Student: The target is the flagellar protein FlbD from Bacillota: MIQLTRINGKAFTLNALLIEQVEALPDTTISLTTGKKIIVKDTEYEVTKKTRAFYKEIGLFASNMTEKGAQDV

The starting design is an antibody Fv: VH: EVQLVQSGAEVKKPGESLKISCKGSGYTFDKLYIGWVRQMPGKGLEWMGIINPDNSKKRYSPSFQGQVTISADKSITTAYLQWSSLKASDTAMYYCARVKTSKNEGYWGQGTLVTVSS VL: DIVMTQTPLSSPVTLGQPASISCRSSQSVDDLLGDSFLSWLQQRPGQPPRLLIYDGSNRASGVPDRFSGSGAGTDFTLKISRVEAEDVGVYYCMQRFAPPPTFGGGTKVEIK

Structure prediction before any mutation:
């Protein structure tokens, strides 16, 4: 879960695994894999940074299928 | 204070080129998207496109894609709207506007009247 | 593009009486969290547009409290509780949920 801020200033948490795309056109728009959108005060950079930190914390690096199966390898 | 100041009215002939400007001042130019809006005589408002002046990322409304060029020069805090070959149907008022609304602010330029007639 | 439909096209109003303007969008302009990305603009004769209401119901700075916005999803309303002479002009709704932003066709408010 990552903490983000609604346009009204209220904090909320999001499962970062659901993020498909982040664009700032003009407000930061997070497109979810469900097809839904969330617009936040966080910058595109801040969302990206928090998402990368979340993936590292849970050990999900790239999630690509070319990994040998051992994380720390 | 945020201000958007547009270049002056233009009287042109069909086939001529034109570049009009929207100069921003204060803190907002490099932090906010600038949009261009057309208002044909006696008609409503139409978004033409938006640009992020910081990185020049832009998006056109479909009906304006390929009809105009939107650009920006952040070193002089200015956005531009440009035609390579004007048509009489380009006669309209053109506004620039601040597009980011995460604050309770909305700013519009004073408008630039473009008249294209033979 | 999201199509914005305003009604009525024209709203002649007796001075001091209320006015109500409807805006309908072709798809929801709310995000998953329920925030609405719908604004109302006022354009007085001979002037550029000016922001009145942002995010469905919030008055912009300097806007009198006789202006109010309500609604969610696809249906939004702008109300003027007591129309004054300075309120004459054209009112537009605008969505900024999905690029490009799009406008309603406008509603002319005039004193009859």
């Amino acid at each position: 879960m990552i903490q983000l801020t609604r346009i009204n200033g209220k904090a909320f948490t999001l499962n970062a695994l659901l993020i498909e795309q982040v664009e700032a056109l003009p407000d930061t728009t997070i497109s979810l894999t469900t097809g839904k959108k969330i617009i936040v005060k966080d910058t595109e950079y801040e969302v990206t940074k928090k998402t990368r930190a979340f993936y590292k914390e849970i050990g999900l690096f790239a999630s690509n299928m070319t990994e040998k199966g051992a994380q720390d390898v | 204070e945020v201000q958007l100041v547009q270049s002056g009215a233009e009287v042109k002939k069909p086939g001529e080129s034109l570049k009009i400007s929207c100069k921003g001042s204060g803190y907002t130019f490099d932090k906010l998207y600038i949009g261009w809006v057309r208002q044909m005589p006696g008609k409503g408002l139409e978004w033409m496109g938006i640009i992020n002046p910081d990185n020049s990322k832009k998006r056109y409304s479909p009906s304006f894609q390929g009809q105009v060029t939107i650009s920006a020069d952040k070193s002089i805090t200015t956005a531009y709207l440009q035609w390579s070959s004007l048509k009489a149907s380009d006669t309209a008022m053109y506004y620039c506007a601040r597009v980011k609304t995460s604050k309770n602010e909305g700013y519009w330029g004073q408008g630039t009247l473009v008249t294209v007639s033979s | 593009d999201i199509v914005m439909t305003q009604t009525p096209l024209s709203s002649p109003v007796t001075l001091g009486q209320p006015a109500s303007i409807s805006c309908r969008s072709s798809q929801s302009v709310d995000d998953l969290l329920g925030d609405s990305f719908l604004s109302w603009l006022q354009q007085r004769p001979g002037q550029p547009p000016r922001l009145l209401i942002y995010d469905g119901s919030n008055r912009a700075s300097g806007v009198p409290d006789r202006f109010s916005g309500s609604g969610a999803g696809t249906d939004f309303t702008l109300k003027i509780s007591r129309v004054e002479a300075e309120d004459v002009g054209v009112y537009y709704c605008m969505q900024r949920f999905a690029p490009p932003p799009t406008f309603g066709g406008g509603t002319k408010v005039e004193i009859k």

How does it sit on the target?

Tutor: Every structure and outcome here is computed, with no measured affinity behind it. H: and L: mark the heavy and light chains, each numbered sequentially, and target residues have no prefix.

CDR-L1 lies against the target's strands. L:Asp31 hydrogen-bonds to the Ile39 backbone, L:Leu32 pairs backbone to backbone with Lys37, and L:Leu33 rests among Arg6, Phe12 and Ile38. Salt bridges join L:Asp35 to Arg6 and L:Arg96 to Asp27. On the target loop carrying Asp27, L:Pro99 meets Leu25, while H:Tyr33 and H:Val99 meet Pro26.

Student: What does L:Leu33Tyr do? Besides its side-chain contacts, that leucine has a backbone hydrogen bond to Arg6.

Tutor: It gives a poorer predicted binder, with no reliable pose. The space beside Phe12 and Ile38 may not accommodate a long, rigid ring.

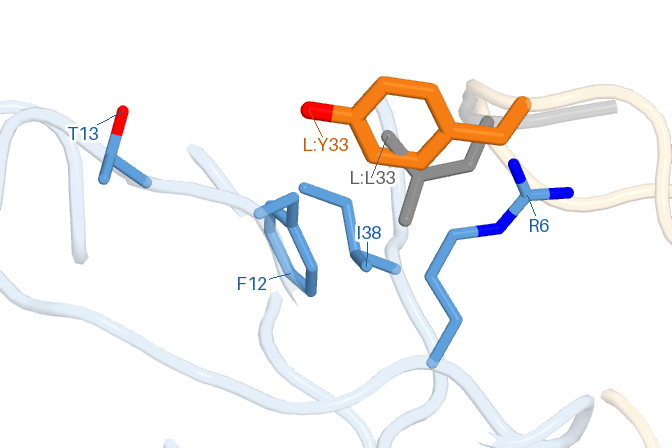
L:Leu33Tyr beside Arg6, Phe12, Thr13 and Ile38, with the old side chain gray, the new one orange and target residues blue. Each close-up shows one of several predicted models, with close polar atoms joined by dashes; the description keeps to bonds found in a majority of the models.

Student: And L:Gly34Ala/L:Phe37Tyr? The glycine grazes Arg6, and the phenylalanine lies against Ile7 and Ile39.

Tutor: That is a predicted loss, and the variant's placement is uncertain. A methyl could restrict the loop, or a hydroxyl could sit badly between isoleucines, but the two effects cannot be separated.

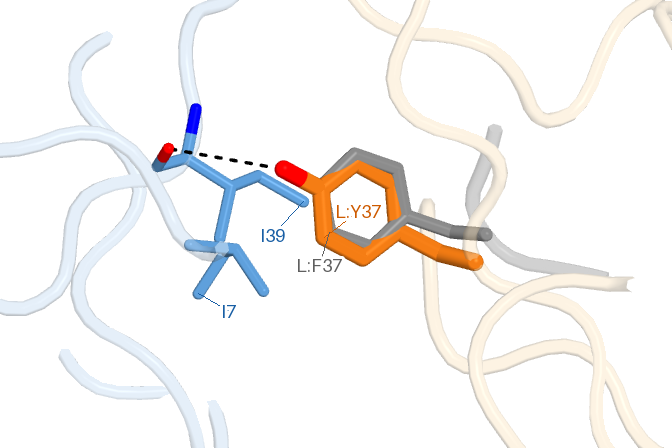
L:Phe37Tyr with Ile7 and Ile39.

Student: H:Lys57 only brushes Glu23. What comes of H:Lys57Arg?

Tutor: Predicted binding is about the same, so the starting Fv remains the working design. Arginine forms a salt bridge with Glu44, but its benefit may be offset by the cost of drawing charges out of water.

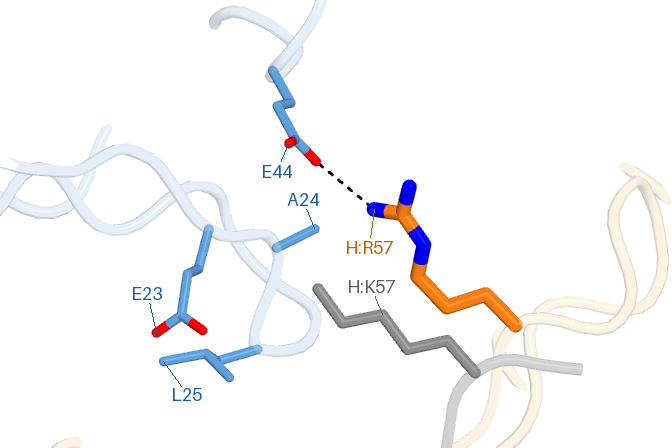
H:Lys57Arg near Glu23, Ala24, Leu25 and Glu44.

Student: What about H:Lys57Phe/L:Asp31Ile/L:Pro99Val? Along with that lysine, it replaces the aspartate touching Ile38 and Ile39, and the proline on Leu25.

Tutor: It is expected to be a weaker binder, and no dependable pose emerges. Isoleucine's side chain cannot hydrogen-bond to the Ile39 backbone, which is one possible cause among these replacements.

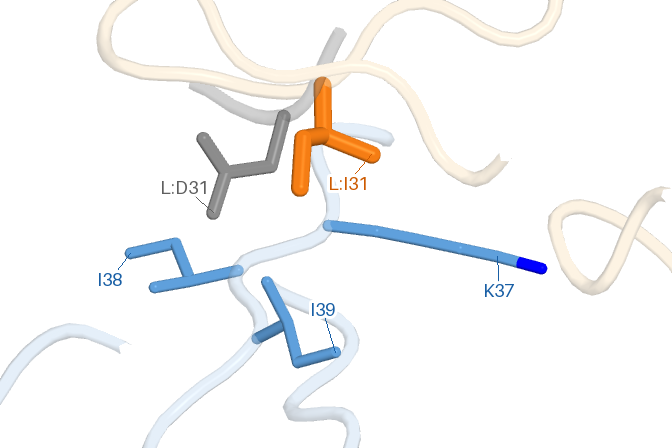
L:Asp31Ile alongside Lys37, Ile38 and Ile39.

Student: How does H:Asn52Ser/H:Lys100Arg/H:Gly106Asp fare? The lysine skims Pro26 and Asp27, while the others make no lasting contact.

Tutor: The variant is predicted to bind more weakly and cannot be placed with confidence. The contacts do not explain why.

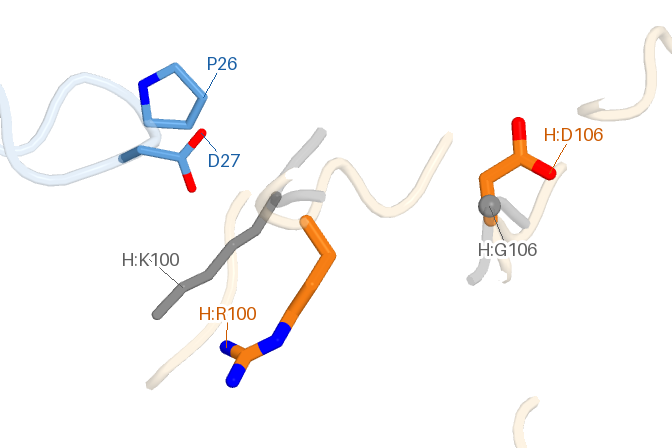
H:Lys100Arg/H:Gly106Asp near Pro26 and Asp27, overlaid on the earlier design's pose.

Student: L:Asp35Val/L:Pro99Leu changes the salt-bridge partner of Arg6 and the proline against Leu25. What follows?

Tutor: A predicted loss, without a trustworthy pose. Valine cannot balance the charge of Arg6, which probably matters, although replacing the proline could also reshape CDR-L3.

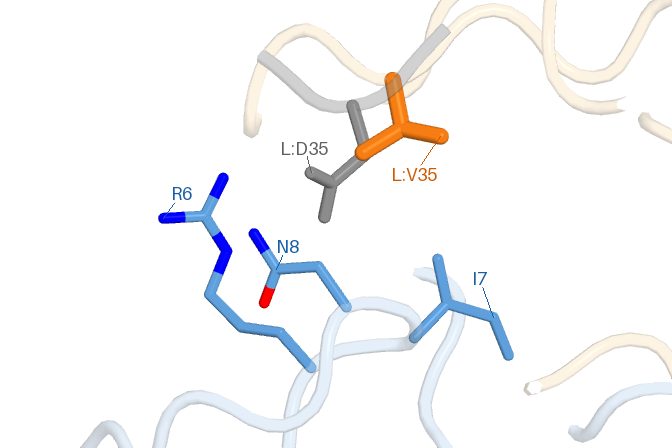
L:Asp35Val near Arg6, Ile7 and Asn8, overlaid on the earlier design's pose.

Student: Back at the leucine among Arg6, Phe12 and Ile38, what does L:Leu33Phe give?

Tutor: A poorer predicted binder, again with its placement unresolved. Since phenylalanine and tyrosine both lose here, the likely trouble is the ring's size or flat shape rather than the hydroxyl.

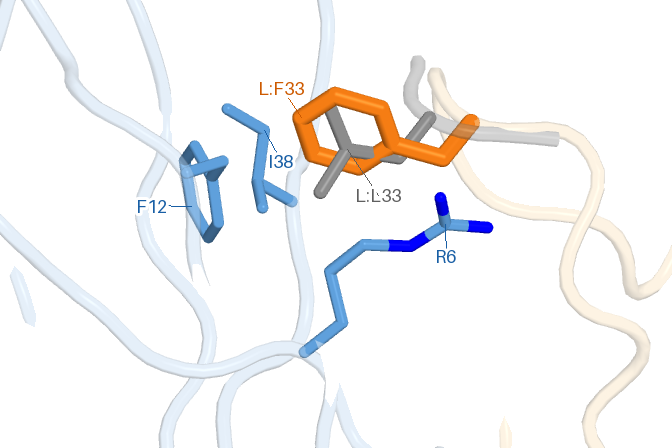
L:Leu33Phe with Arg6, Phe12 and Ile38.

Student: And L:Leu33Tyr/L:Phe37Ala/L:Ala98Trp? That involves the same leucine, the phenylalanine over Ile7 and Ile39, and an alanine just reaching Lys37.

Tutor: Weaker binding is predicted, with no clear pose. The tyrosine is already unfavorable alone. Stripping away the L:Phe37 ring and adding a bulky tryptophan may contribute, but their shares are unknown.

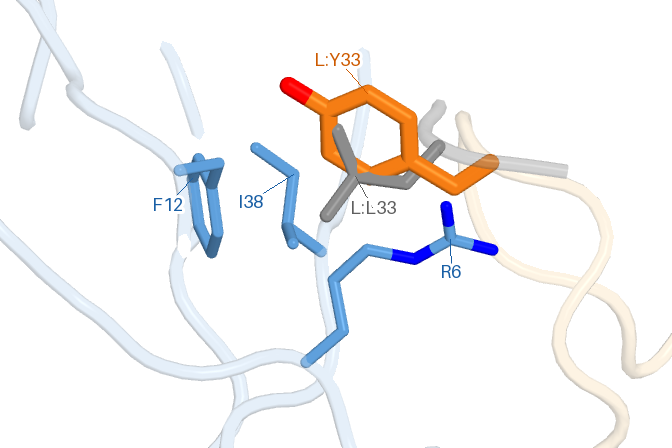
L:Leu33Tyr among Arg6, Phe12 and Ile38.

Student: H:Tyr33 rests on Ala24 and Pro26. What happens with H:Tyr33Phe?

Tutor: The prediction is essentially unchanged, and the working design is still the original. Phenylalanine touches the same residues, suggesting that the ring does the work and the hydroxyl is dispensable.

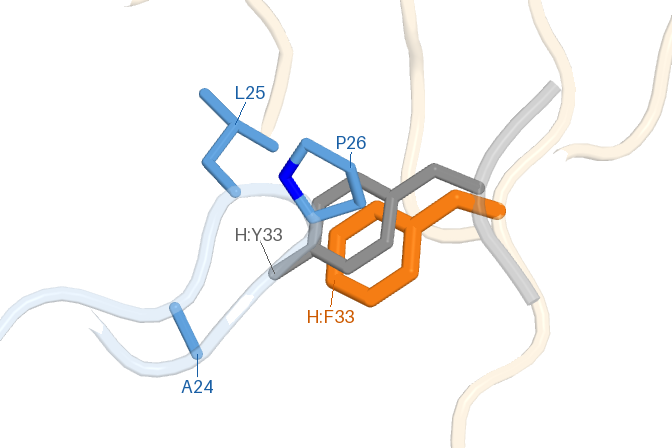
H:Tyr33Phe beside Ala24, Leu25 and Pro26.

Student: What of H:Tyr33Phe/H:Thr101Pro/L:Pro99His? Besides that tyrosine, it replaces a threonine lightly touching Asp27 and the proline on Leu25.

Tutor: This is a predicted gain and becomes the working design. H:Phe33 now lies on Leu25 and Pro26, and H:Ile50 also meets Leu25. H:Pro101 grazes Pro26 and Asp27, while L:His99 has no persistent contact. Because the phenylalanine alone is neutral, the gain seems to need one or both of its companions. Proline might stiffen CDR-H3 into a shape that suits the target loop.

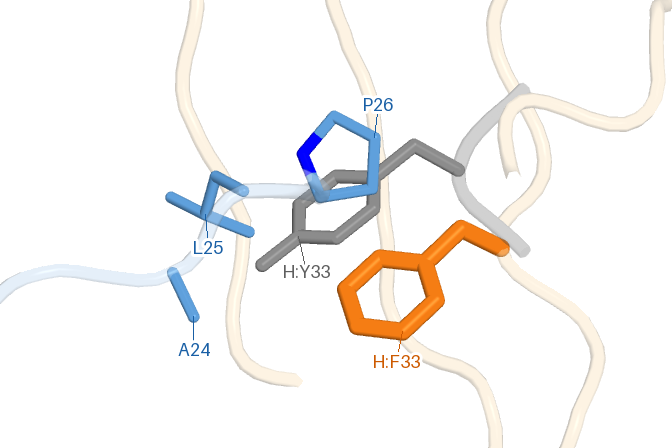
H:Tyr33Phe with Ala24, Leu25 and Pro26.

Student: On that background, what does L:Arg96Asn do? The arginine pairs with Asp27.

Tutor: It is predicted to bind more weakly. Asparagine only brushes Leu25 and Pro26, and although H:Phe33 picks up Ala24, H:Ile50 loses contact with Pro26. The likely cause is the missing salt bridge, which a short, neutral side chain cannot supply.

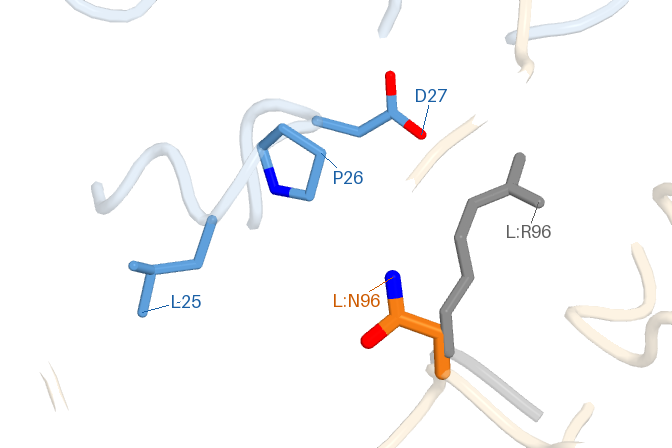
L:Arg96Asn near Leu25, Pro26 and Asp27.

Student: And L:Asp35Met/L:Arg96Tyr, at the partners of Arg6 and Asp27?

Tutor: The predicted loss is large, and no convincing pose remains. Neither new side chain is charged, so losing both salt bridges is a plausible explanation, though their separate costs are unclear.

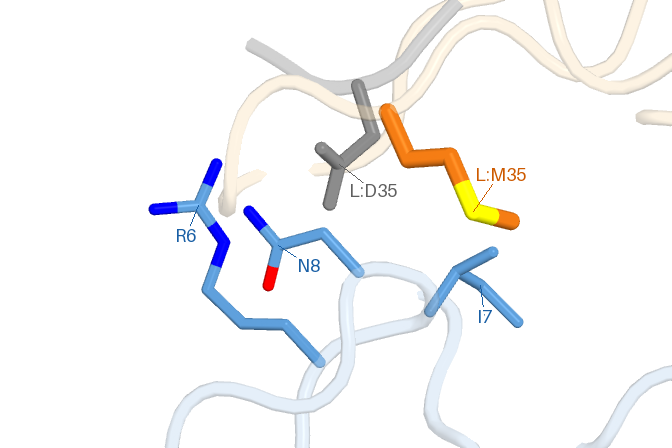
L:Asp35Met near Arg6, Ile7 and Asn8, overlaid on the earlier design's pose.

Student: How about H:Lys57Arg/L:Pro101Tyr? In the working design that lysine forms a salt bridge with Glu44, and the proline has no stable contact.

Tutor: It is a far better predicted binder, and both replacements are carried forward. H:Arg57 keeps the Glu44 bridge and also leans on Leu25. L:Tyr101 hydrogen-bonds to the Leu25 backbone, as does L:His99, which now nestles against that residue too. Satisfying the loop's polar backbone while covering its leucine probably helps. Arginine alone is neutral in the starting design, which points toward the tyrosine or the combination, but the background has since changed.

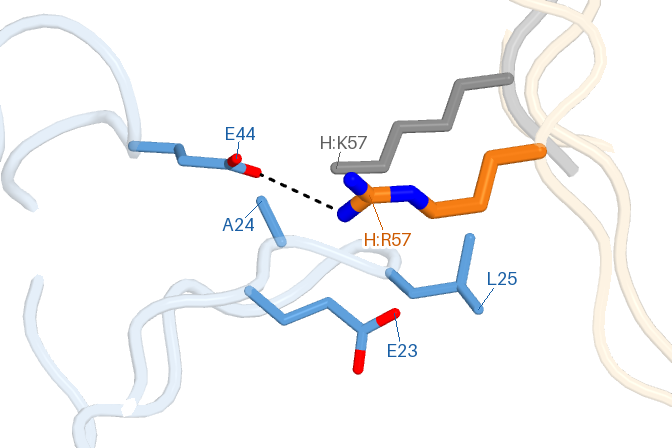
H:Lys57Arg with Glu23, Ala24, Leu25 and Glu44.

Student: What does H:Phe33Val/L:His99Thr give? The phenylalanine covers Leu25 and Pro26, and the histidine holds Leu25.

Tutor: That variant is expected to be a much weaker binder. Valine retains only Pro26, while threonine scarcely reaches Leu25 and lacks the hydrogen bond. H:Lys100 gains a salt bridge with Asp27, but H:Pro101 loses its packing against Pro26, and H:Ser102 its backbone hydrogen bond to Asp27. Together, the smaller side chains probably leave Leu25 poorly enclosed.

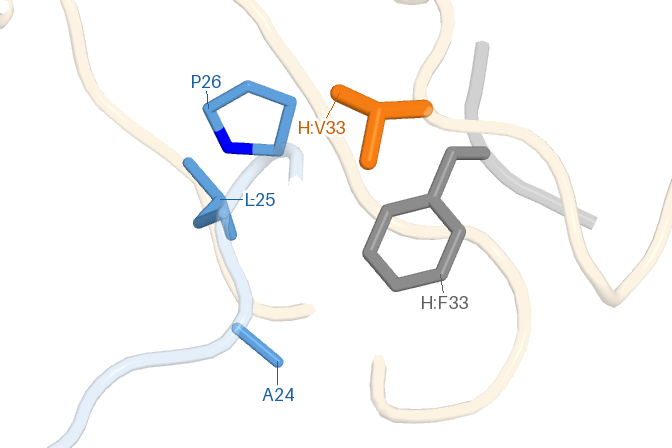
H:Phe33Val beside Ala24, Leu25 and Pro26.

Student: H:Lys103 makes no consistent contact. What happens with H:Lys103Arg?

Tutor: It is predicted to bind more tightly and becomes the working design. Arginine lies against Ile7 and Asp27 and forms a salt bridge with the latter, although H:Ser102 gives up its backbone bond there. The broad guanidinium group may combine packing and charge pairing more readily than lysine's amine.

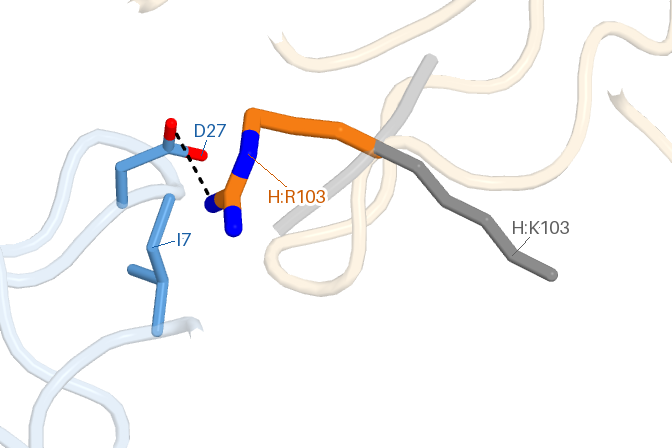
H:Lys103Arg with Ile7 and Asp27.

Student: Which design comes out best overall?

Tutor: The one carrying H:Tyr33Phe/H:Lys57Arg/H:Thr101Pro/H:Lys103Arg/L:Pro99His/L:Pro101Tyr. It is a far better predicted binder than the start, with a confidently modelled interface. Its sequence is: VH: EVQLVQSGAEVKKPGESLKISCKGSGYTFDKLFIGWVRQMPGKGLEWMGIINPDNSRKRYSPSFQGQVTISADKSITTAYLQWSSLKASDTAMYYCARVKPSRNEGYWGQGTLVTVSS VL: DIVMTQTPLSSPVTLGQPASISCRSSQSVDDLLGDSFLSWLQQRPGQPPRLLIYDGSNRASGVPDRFSGSGAGTDFTLKISRVEAEDVGVYYCMQRFAHPYTFGGGTKVEIK

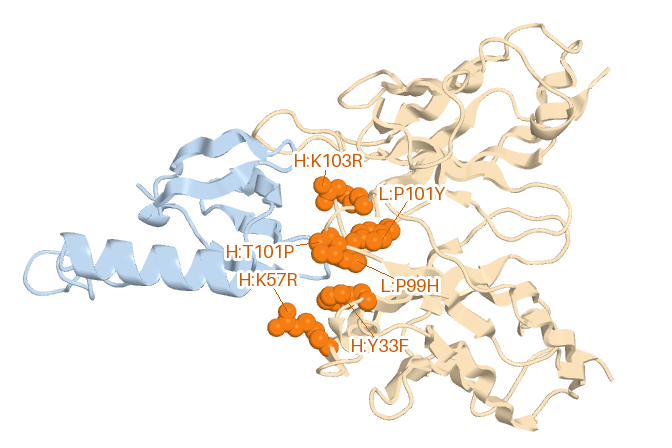
The whole final complex, with the target pale blue, the binder pale orange and side chains that differ from the start as orange spheres.

Student: So what does this target want from a binder?

Tutor: Along the strands, the predictions favor keeping CDR-L1 intact, with L:Asp31 and L:Leu32 bonding to the target backbone and a leucine at L:33. L:Phe37 and L:Phe97 supply nonpolar cover for Ile39.

Around Leu25 and Pro26, they favor close enclosure: an aromatic ring at H:33, nonpolar support from H:Ile50, H:Val99 and H:Pro101, and side chains able to hydrogen-bond to the Leu25 backbone, as L:His99 and L:Tyr101 do.

The favored design also matches charges, pairing L:Asp35 with Arg6, L:Arg96 and H:Arg103 with Asp27, H:Arg57 with Glu44, and H:Arg59 with Glu23, though an extra salt bridge does not guarantee a predicted gain.

The predictions argue most directly against phenylalanine or tyrosine at L:33 and against giving up the arginine at L:96. From combined replacements only, they also discourage neutralizing L:Asp31 or L:Asp35, altering L:Phe37, and shrinking H:Phe33 and L:His99.